Engineer: The target is serine O-acetyltransferase from Alphaproteobacteria: MQTLVRLQNVAHKLERNKITKLGARVIELIIRLVYGCYLPAGAKIDPTVHFHHNGLAVVVNKLSVIGPNCQIGPQVVLGGRSPIVGAPKLEADVVIHSGAKLIGPITLAQGCIVGANAVVISDVPAFSTAVGVPAKIIQKLT

The starting binder is this nanobody: QVQLVESGGGLVQVGGSLRLSCVVSGSTFSVSRVGWYRQAPGKRREMVADIYASGTTEYAGSVKGRFTISRDNAKKTSYLQMNNVKPEDTGVYYCRLRTMDDYWGQGTQVTVSS

Modelled complex:
Amino acid sequence: MQTLVRLQNVAHKLERNKITKLGARVIELIIRLVYGCYLPAGAKIDPTVHFHHNGLAVVVNKLSVIGPNCQIGPQVVLGGRSPIVGAPKLEADVVIHSGAKLIGPITLAQGCIVGANAVVISDVPAFSTAVGVPAKIIQKLT
Amino acid sequence: QVQLVESGGGLVQVGGSLRLSCVVSGSTFSVSRVGWYRQAPGKRREMVADIYASGTTEYAGSVKGRFTISRDNAKKTSYLQMNNVKPEDTGVYYCRLRTMDDYWGQGTQVTVSS
Repeated sequence: MQTLVRLQNVAHKLERNKITKLGARVIELIIRLVYGCYLPAGAKIDPTVHFHHNGLAVVVNKLSVIGPNCQIGPQVVLGGRSPIVGAPKLEADVVIHSGAKLIGPITLAQGCIVGANAVVISDVPAFSTAVGVPAKIIQKLT
Repeated sequence: QVQLVESGGGLVQVGGSLRLSCVVSGSTFSVSRVGWYRQAPGKRREMVADIYASGTTEYAGSVKGRFTISRDNAKKTSYLQMNNVKPEDTGVYYCRLRTMDDYWGQGTQVTVSS
């Protein structure tokens, strides 16, 4: 769907085969140079995901999972939390506003929203909103 | 820019049916959460129904079982099927599109008469 996502999905397929793996590195470089973001081949990104502003300054850890219909703002980071293994997993319909930092092997459940510049270090329940540094769950907003 | 245009409002008799439409111009419709809200005179605007891009729906208790929200991503359109309408369903119905920003339509009047 979105060209950026198509490129990353192709890299994801190429990563799984040792003969084609070098092609994934080339695509990763193209993404970095053309879009100014880091979307590694290892990350699992659903084809329906939308990166607002073509992912400008987005950084995604290779172990990340981004589910269907998610929206990712610019300057978002999906990061690990060394020495813990893992990265964020986003369920369907998740919205991550600009500048948010999601850190560690956390799960963002269906339909949840992360506010701009929030720092999320814990799981976020379905259909809830997390805001602040560190992020806290607030009442469902309309 | 994103624009929302509601249509299908009008007069309907108690117990009748009416279908509202919301046409969205914008490239983010397919991932957006779409909602229908209503406002009766002298009351706050209240949620009626929501639909997520995945197709998951939510309804206000007062309309559950009577109203059905749907979406057609190809037409960038949301529908609100209103069945078995009641006098308390009278009001201005607004379409809401949730992306990174929050967009509202102008509203369409629904009037339930006896």

Analyst: All structures and binding effects here are computed rather than measured, and could be mistaken.

Engineer: With each chain numbered sequentially, would V31->I in CDR1 leave the nanobody binding any differently?

Analyst: No, predicted binding is essentially the same. Isoleucine rests against target H50, N69 and Q71, as valine does. The backbone hydrogen bond to Q71 drops out, while binder T56 gains contact with target F127. The starting design remains the template, the best design so far.

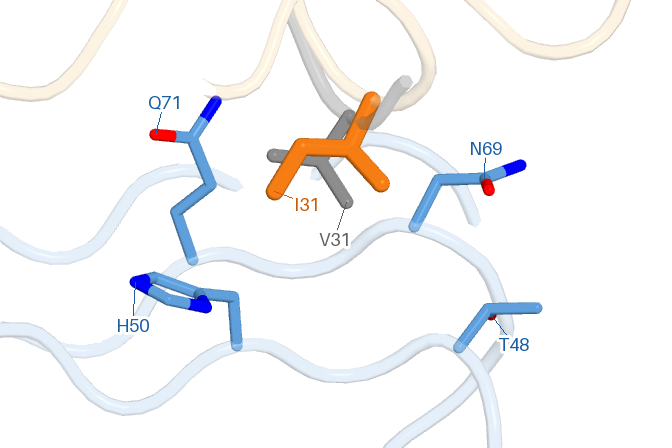
V31->I beside target T48, H50, N69 and Q71, with the old side chain gray, the new one orange and target residues blue. Here and below, any dashes link polar atoms that lie close in one sampled model; the discussion ignores those that don't recur across predictions.

Engineer: Does T28->A in CDR1, together with R96->I in CDR3, strengthen binding?

Analyst: No, predicted binding gets far weaker. In the template, binder T28 grazes target H50 and H52, and binder R96 hydrogen-bonds to the backbone of target T142. An isoleucine side chain cannot make that bond, but the mutant cannot be placed reliably on the target, and neither mutation can be singled out.

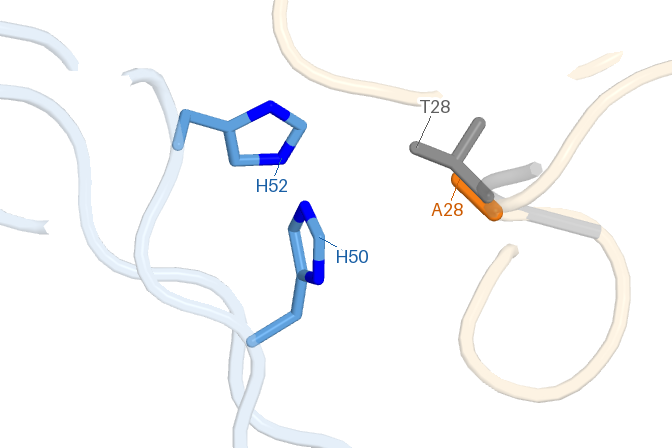
T28->A with target H50 and H52.

Engineer: True or false: T56->N in CDR2 would cost some binding.

Analyst: False; binding is predicted to hold. Threonine hydrogen-bonds to target Q110, whereas asparagine lies against target F127. One contact may make up for the other, and the template stays as it is.

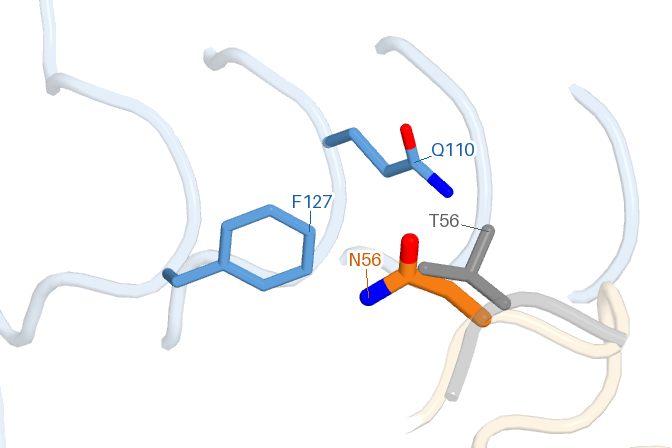
T56->N with target Q110 and F127.

Engineer: If V31->I and the CDR3 mutation M100->L were the only differences, would binding remain the same?

Analyst: No, it is predicted to increase, and this mutant becomes the template. Methionine spreads across target H52, Q71, I72, G73, V95, I96 and H97, while the shorter, branched leucine keeps to H52, Q71 and G73. Binder I31 keeps valine's neighbors without its backbone bond, binder S32 gains a hydrogen bond to target Q71, and binder T56 meets target F127. Since V31->I alone changes little, the gain probably needs leucine, by itself or together with isoleucine.

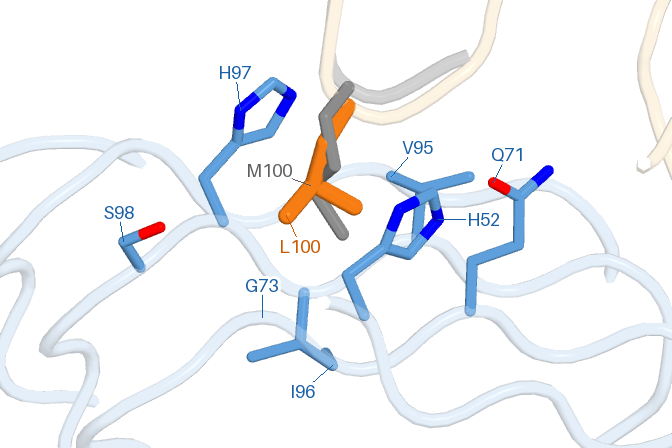
M100->L among target H52, Q71, G73, V95 and H97.

Engineer: Hypothetically, would Y52->N in CDR2 make binding worse or better?

Analyst: Far worse, by prediction. The tyrosine lies against target D93, G111 and F127, a surface that a small, polar amide probably cannot cover. No dependable bound arrangement emerges for this mutant, so its contacts are unknown.

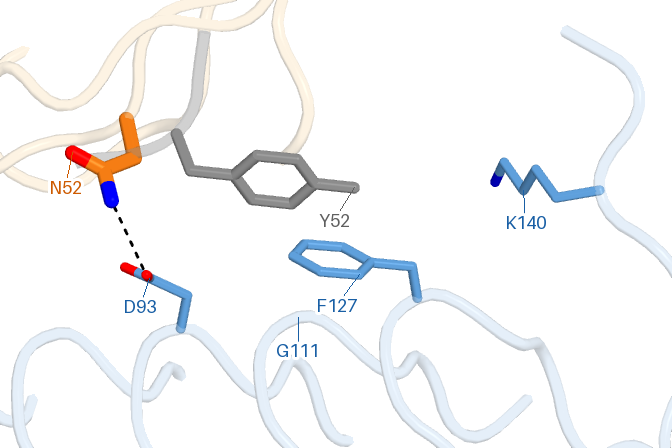
Y52->N with target D93, G111, F127 and K140.

Engineer: Would T56->N with L100->F bind any differently from the template?

Analyst: Yes, it is expected to bind more weakly. Binder N56 loses threonine's hydrogen bond to target Q110 and only brushes Q110 and F127. Binder F100 keeps target H52 and G73 and reaches V95 and H97, but leaves Q71. Binder S32 also loses its bond to Q71, and binder T28 its contact with target H50. T56->N is harmless in the starting design, which casts suspicion on the bulky ring without isolating it.

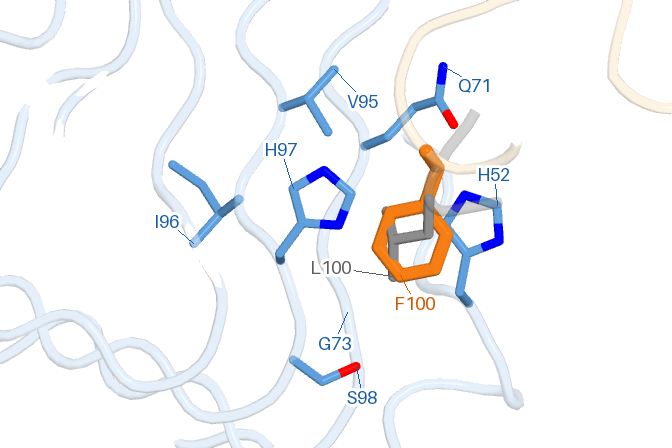
L100->F among target H52, Q71, G73, V95 and H97.

Engineer: Does D101->N in CDR3 strengthen binding?

Analyst: No, computed binding stays about the same. Neither residue keeps a steady contact with the target, which may be why removing the charge matters little. The template keeps D101.

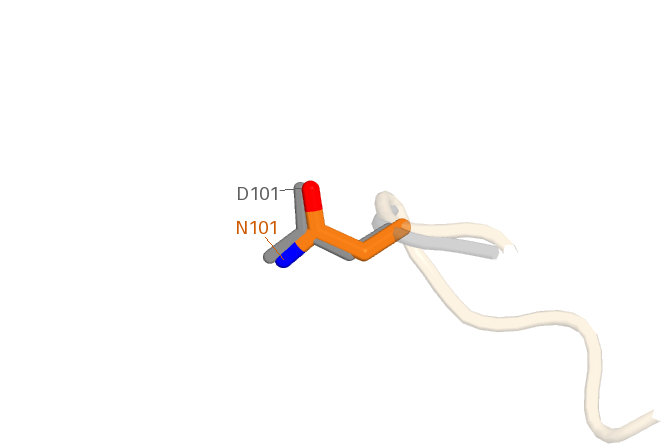
D101->N, with no target residue close enough to be drawn.

Engineer: True or false: T99->G in CDR3 would cost some binding.

Analyst: False; it gains predicted binding and becomes the template. Threonine only skims target H52, Q71, V95 and H97, and glycine skims all of these but H52. Next door, binder L100 trades its packing against target Q71 for a backbone hydrogen bond to it. Glycine permits backbone angles that threonine resists, and may let the loop settle into that bond.

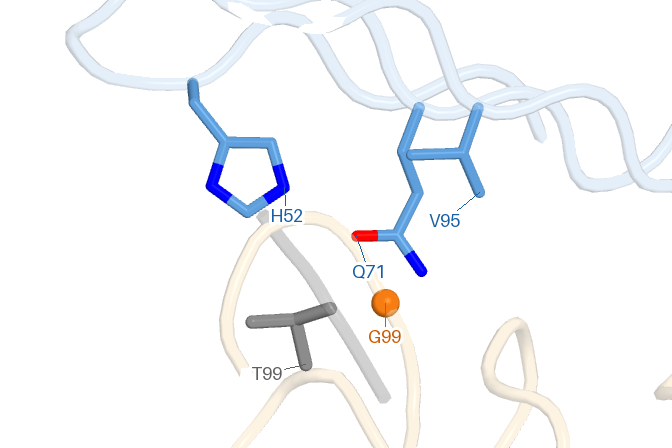
T99->G with target H52, Q71 and V95.

Engineer: If I31->L were the only difference from this template, would binding remain the same?

Analyst: No, it is predicted to fall sharply. Leucine still meets target H50, N69 and Q71 and adds a backbone hydrogen bond to Q71, while binder L100 gains target V95. However, binder S32 loses its bond to Q71. Branching next to the backbone, shared by valine and isoleucine, may suit this spot, though the contacts hardly explain so large a drop.

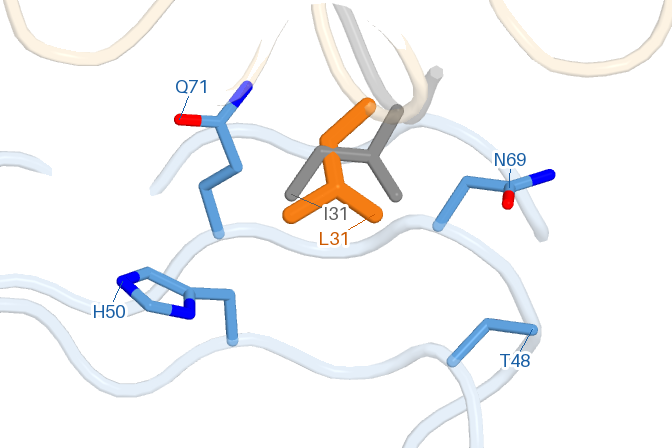
I31->L with target T48, H50, N69 and Q71.

Engineer: Would S54->N in CDR2, paired with L100->V, make binding worse or better?

Analyst: Much worse, as modelled. Binder S54 hydrogen-bonds to target D93 through both backbone and side chain, and also to Q110. Asparagine loses these bonds, perhaps because it is too long for the serine's place. Binder V100 sits against target H52, Q71 and G73, with backbone bonds to Q71 and now H97. The lost serine network is a plausible cause, but the two mutations cannot be separated here.

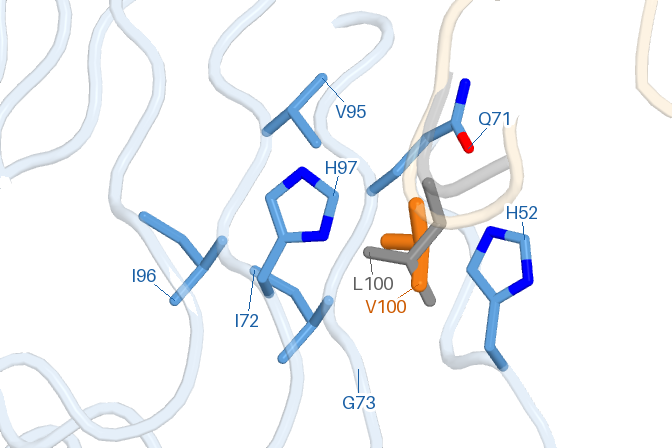
L100->V among target H52, Q71, G73, V95 and H97.

Engineer: Would E58->K in CDR2 leave the nanobody binding any differently?

Analyst: Yes, it is predicted to bind more strongly, and K58 joins the template. The glutamate forms a salt bridge with target K140 in the starting design, but by now hardly reaches it. Lysine instead lies against target F127. Its long hydrocarbon stem may offer that ring more than the faded charge pairing is worth.

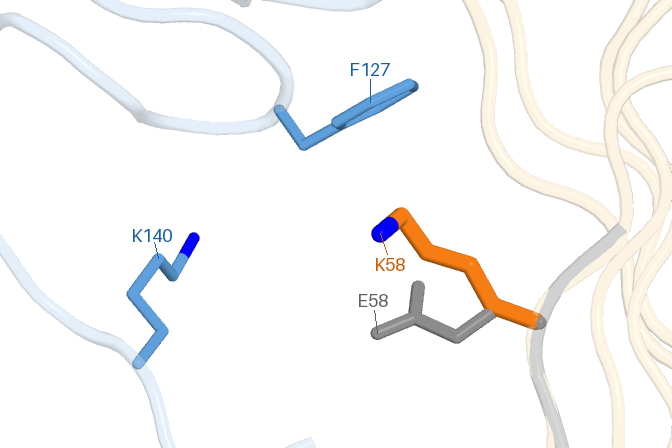
E58->K with target F127 and K140.

Engineer: Does G99->R strengthen binding?

Analyst: No, predicted binding gets far weaker. Arginine gains contact with target H52, but the hydrogen bonds to target Q71 from binder S32 and the backbone of binder L100 both vanish. This fits the idea that the loop benefits from glycine's small size or flexibility.

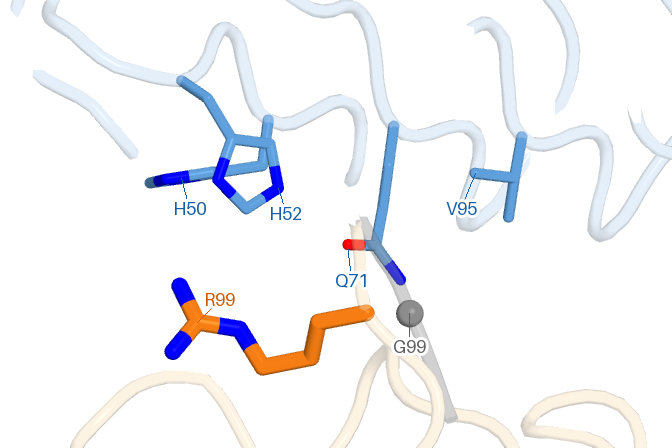
G99->R with target H50, H52, Q71 and V95.

Engineer: True or false: L100->N would cost some binding.

Analyst: True, and the predicted loss is large. Asparagine keeps the backbone bond to target Q71 and the contact with target H52, but gives up leucine's contacts with G73 and H97. The side chains are similar in size, so polarity is the likely problem.

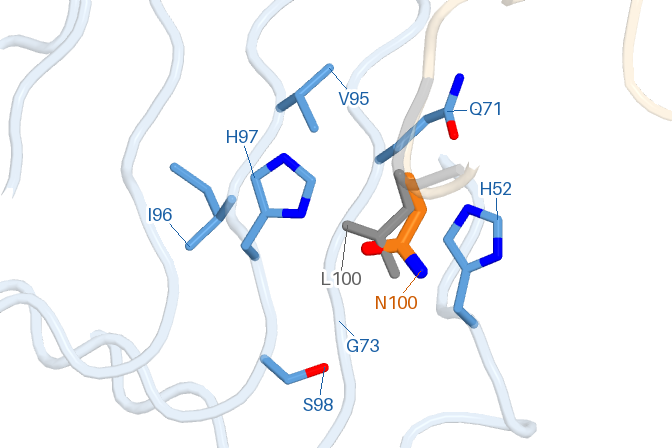
L100->N among target H52, Q71, G73, V95 and H97.

Engineer: If the binder's Y52->H were the only difference, would binding remain the same?

Analyst: No, it is expected to decrease. Histidine keeps target F127 but loses D93 and G111, and binder framework residue Y37 loses contact with target T142. A smaller ring seems to do only part of tyrosine's job, consistent with the heavier loss for asparagine in an earlier template.

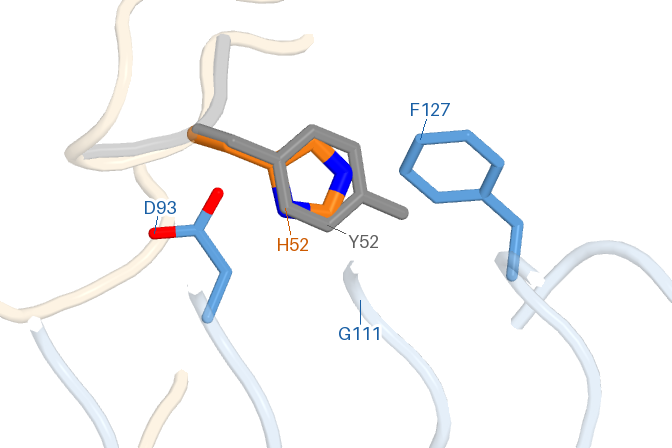
Y52->H with target D93, G111 and F127.

Engineer: Hypothetically, would L100->T make binding worse or better?

Analyst: Worse, by prediction. Threonine touches and hydrogen-bonds to target H52, and its backbone bonds to Q71 and H97. Yet leucine's packing against G73 and H97 is gone, as is the contact of binder Y37 with target T142. The added hydrogen bonds apparently do not repay the lost nonpolar surface.

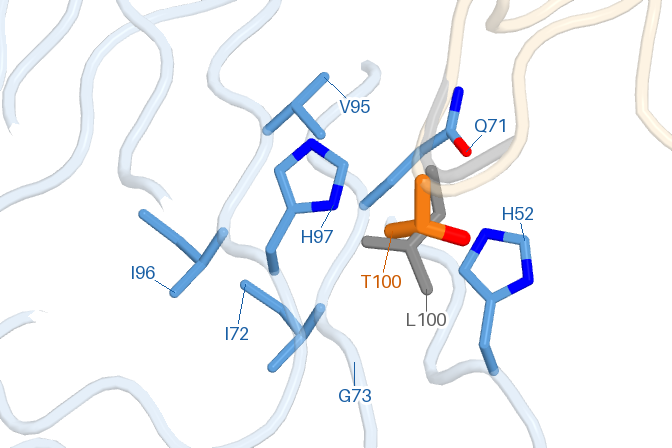
L100->T among target H52, Q71, G73, V95 and H97.

Engineer: Would L100->I bind any differently from the template?

Analyst: No, predicted binding is essentially unchanged, so leucine stays. Isoleucine keeps the backbone bond to target Q71 and nestles against target H52, Q71, V95 and H97, though it leaves G73. Equal nonpolar bulk seems to be enough. Binder Y37 loses target T142 here too, so that loss alone probably does not explain the previous two outcomes.

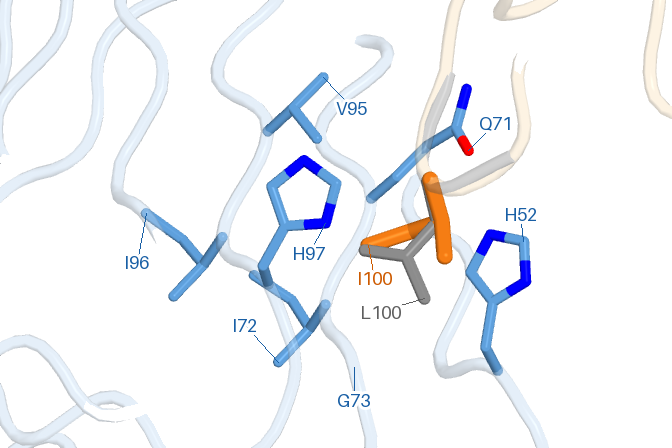
L100->I among target H52, Q71, G73, V95 and H97.

Engineer: Which design comes out best overall?

Analyst: The one carrying V31->I, E58->K, T99->G and M100->L, which is predicted to bind far better than the start, with a confidently modelled interface: QVQLVESGGGLVQVGGSLRLSCVVSGSTFSISRVGWYRQAPGKRREMVADIYASGTTKYAGSVKGRFTISRDNAKKTSYLQMNNVKPEDTGVYYCRLRGLDDYWGQGTQVTVSS

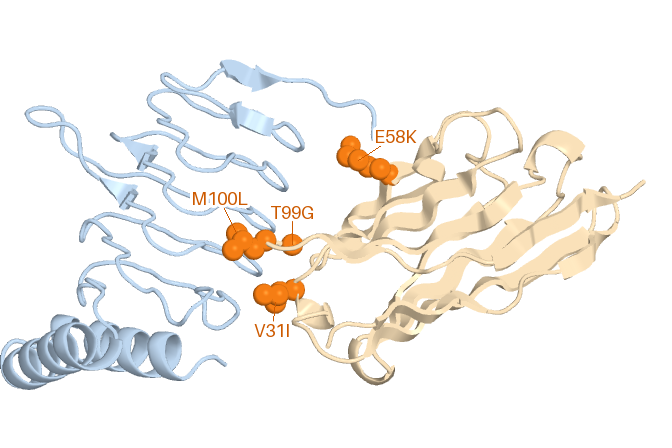
The whole final complex, with the target pale blue, the binder pale orange and side chains that differ from the start as orange spheres.

Engineer: What does this target want from a binder?

Analyst: The predictions favor a hold on two patches of target loops. Around target Q71, they favor isoleucine or valine at binder position 31, glycine at 99, and leucine or isoleucine at 100 against target H52 and H97. Hydrogen bonds to Q71 from binder S32 and the backbone of binder residue 100 accompany the gains.

Around target D93, Q110 and F127, they favor a large aromatic tyrosine at binder position 52, lysine over glutamate at 58, and probably a small, hydrogen-bonding serine at 54. Binder positions 56 and 101 each tolerate asparagine as a lone mutation.

In the binder, the predictions argue against leucine at 31, asparagine or histidine at 52, arginine at 99, and polar side chains at 100. T28->A with R96->I, T56->N with L100->F, and S54->N with L100->V are disfavored as pairs, so keeping R96 and S54 and avoiding a ring at 100 are cautious choices.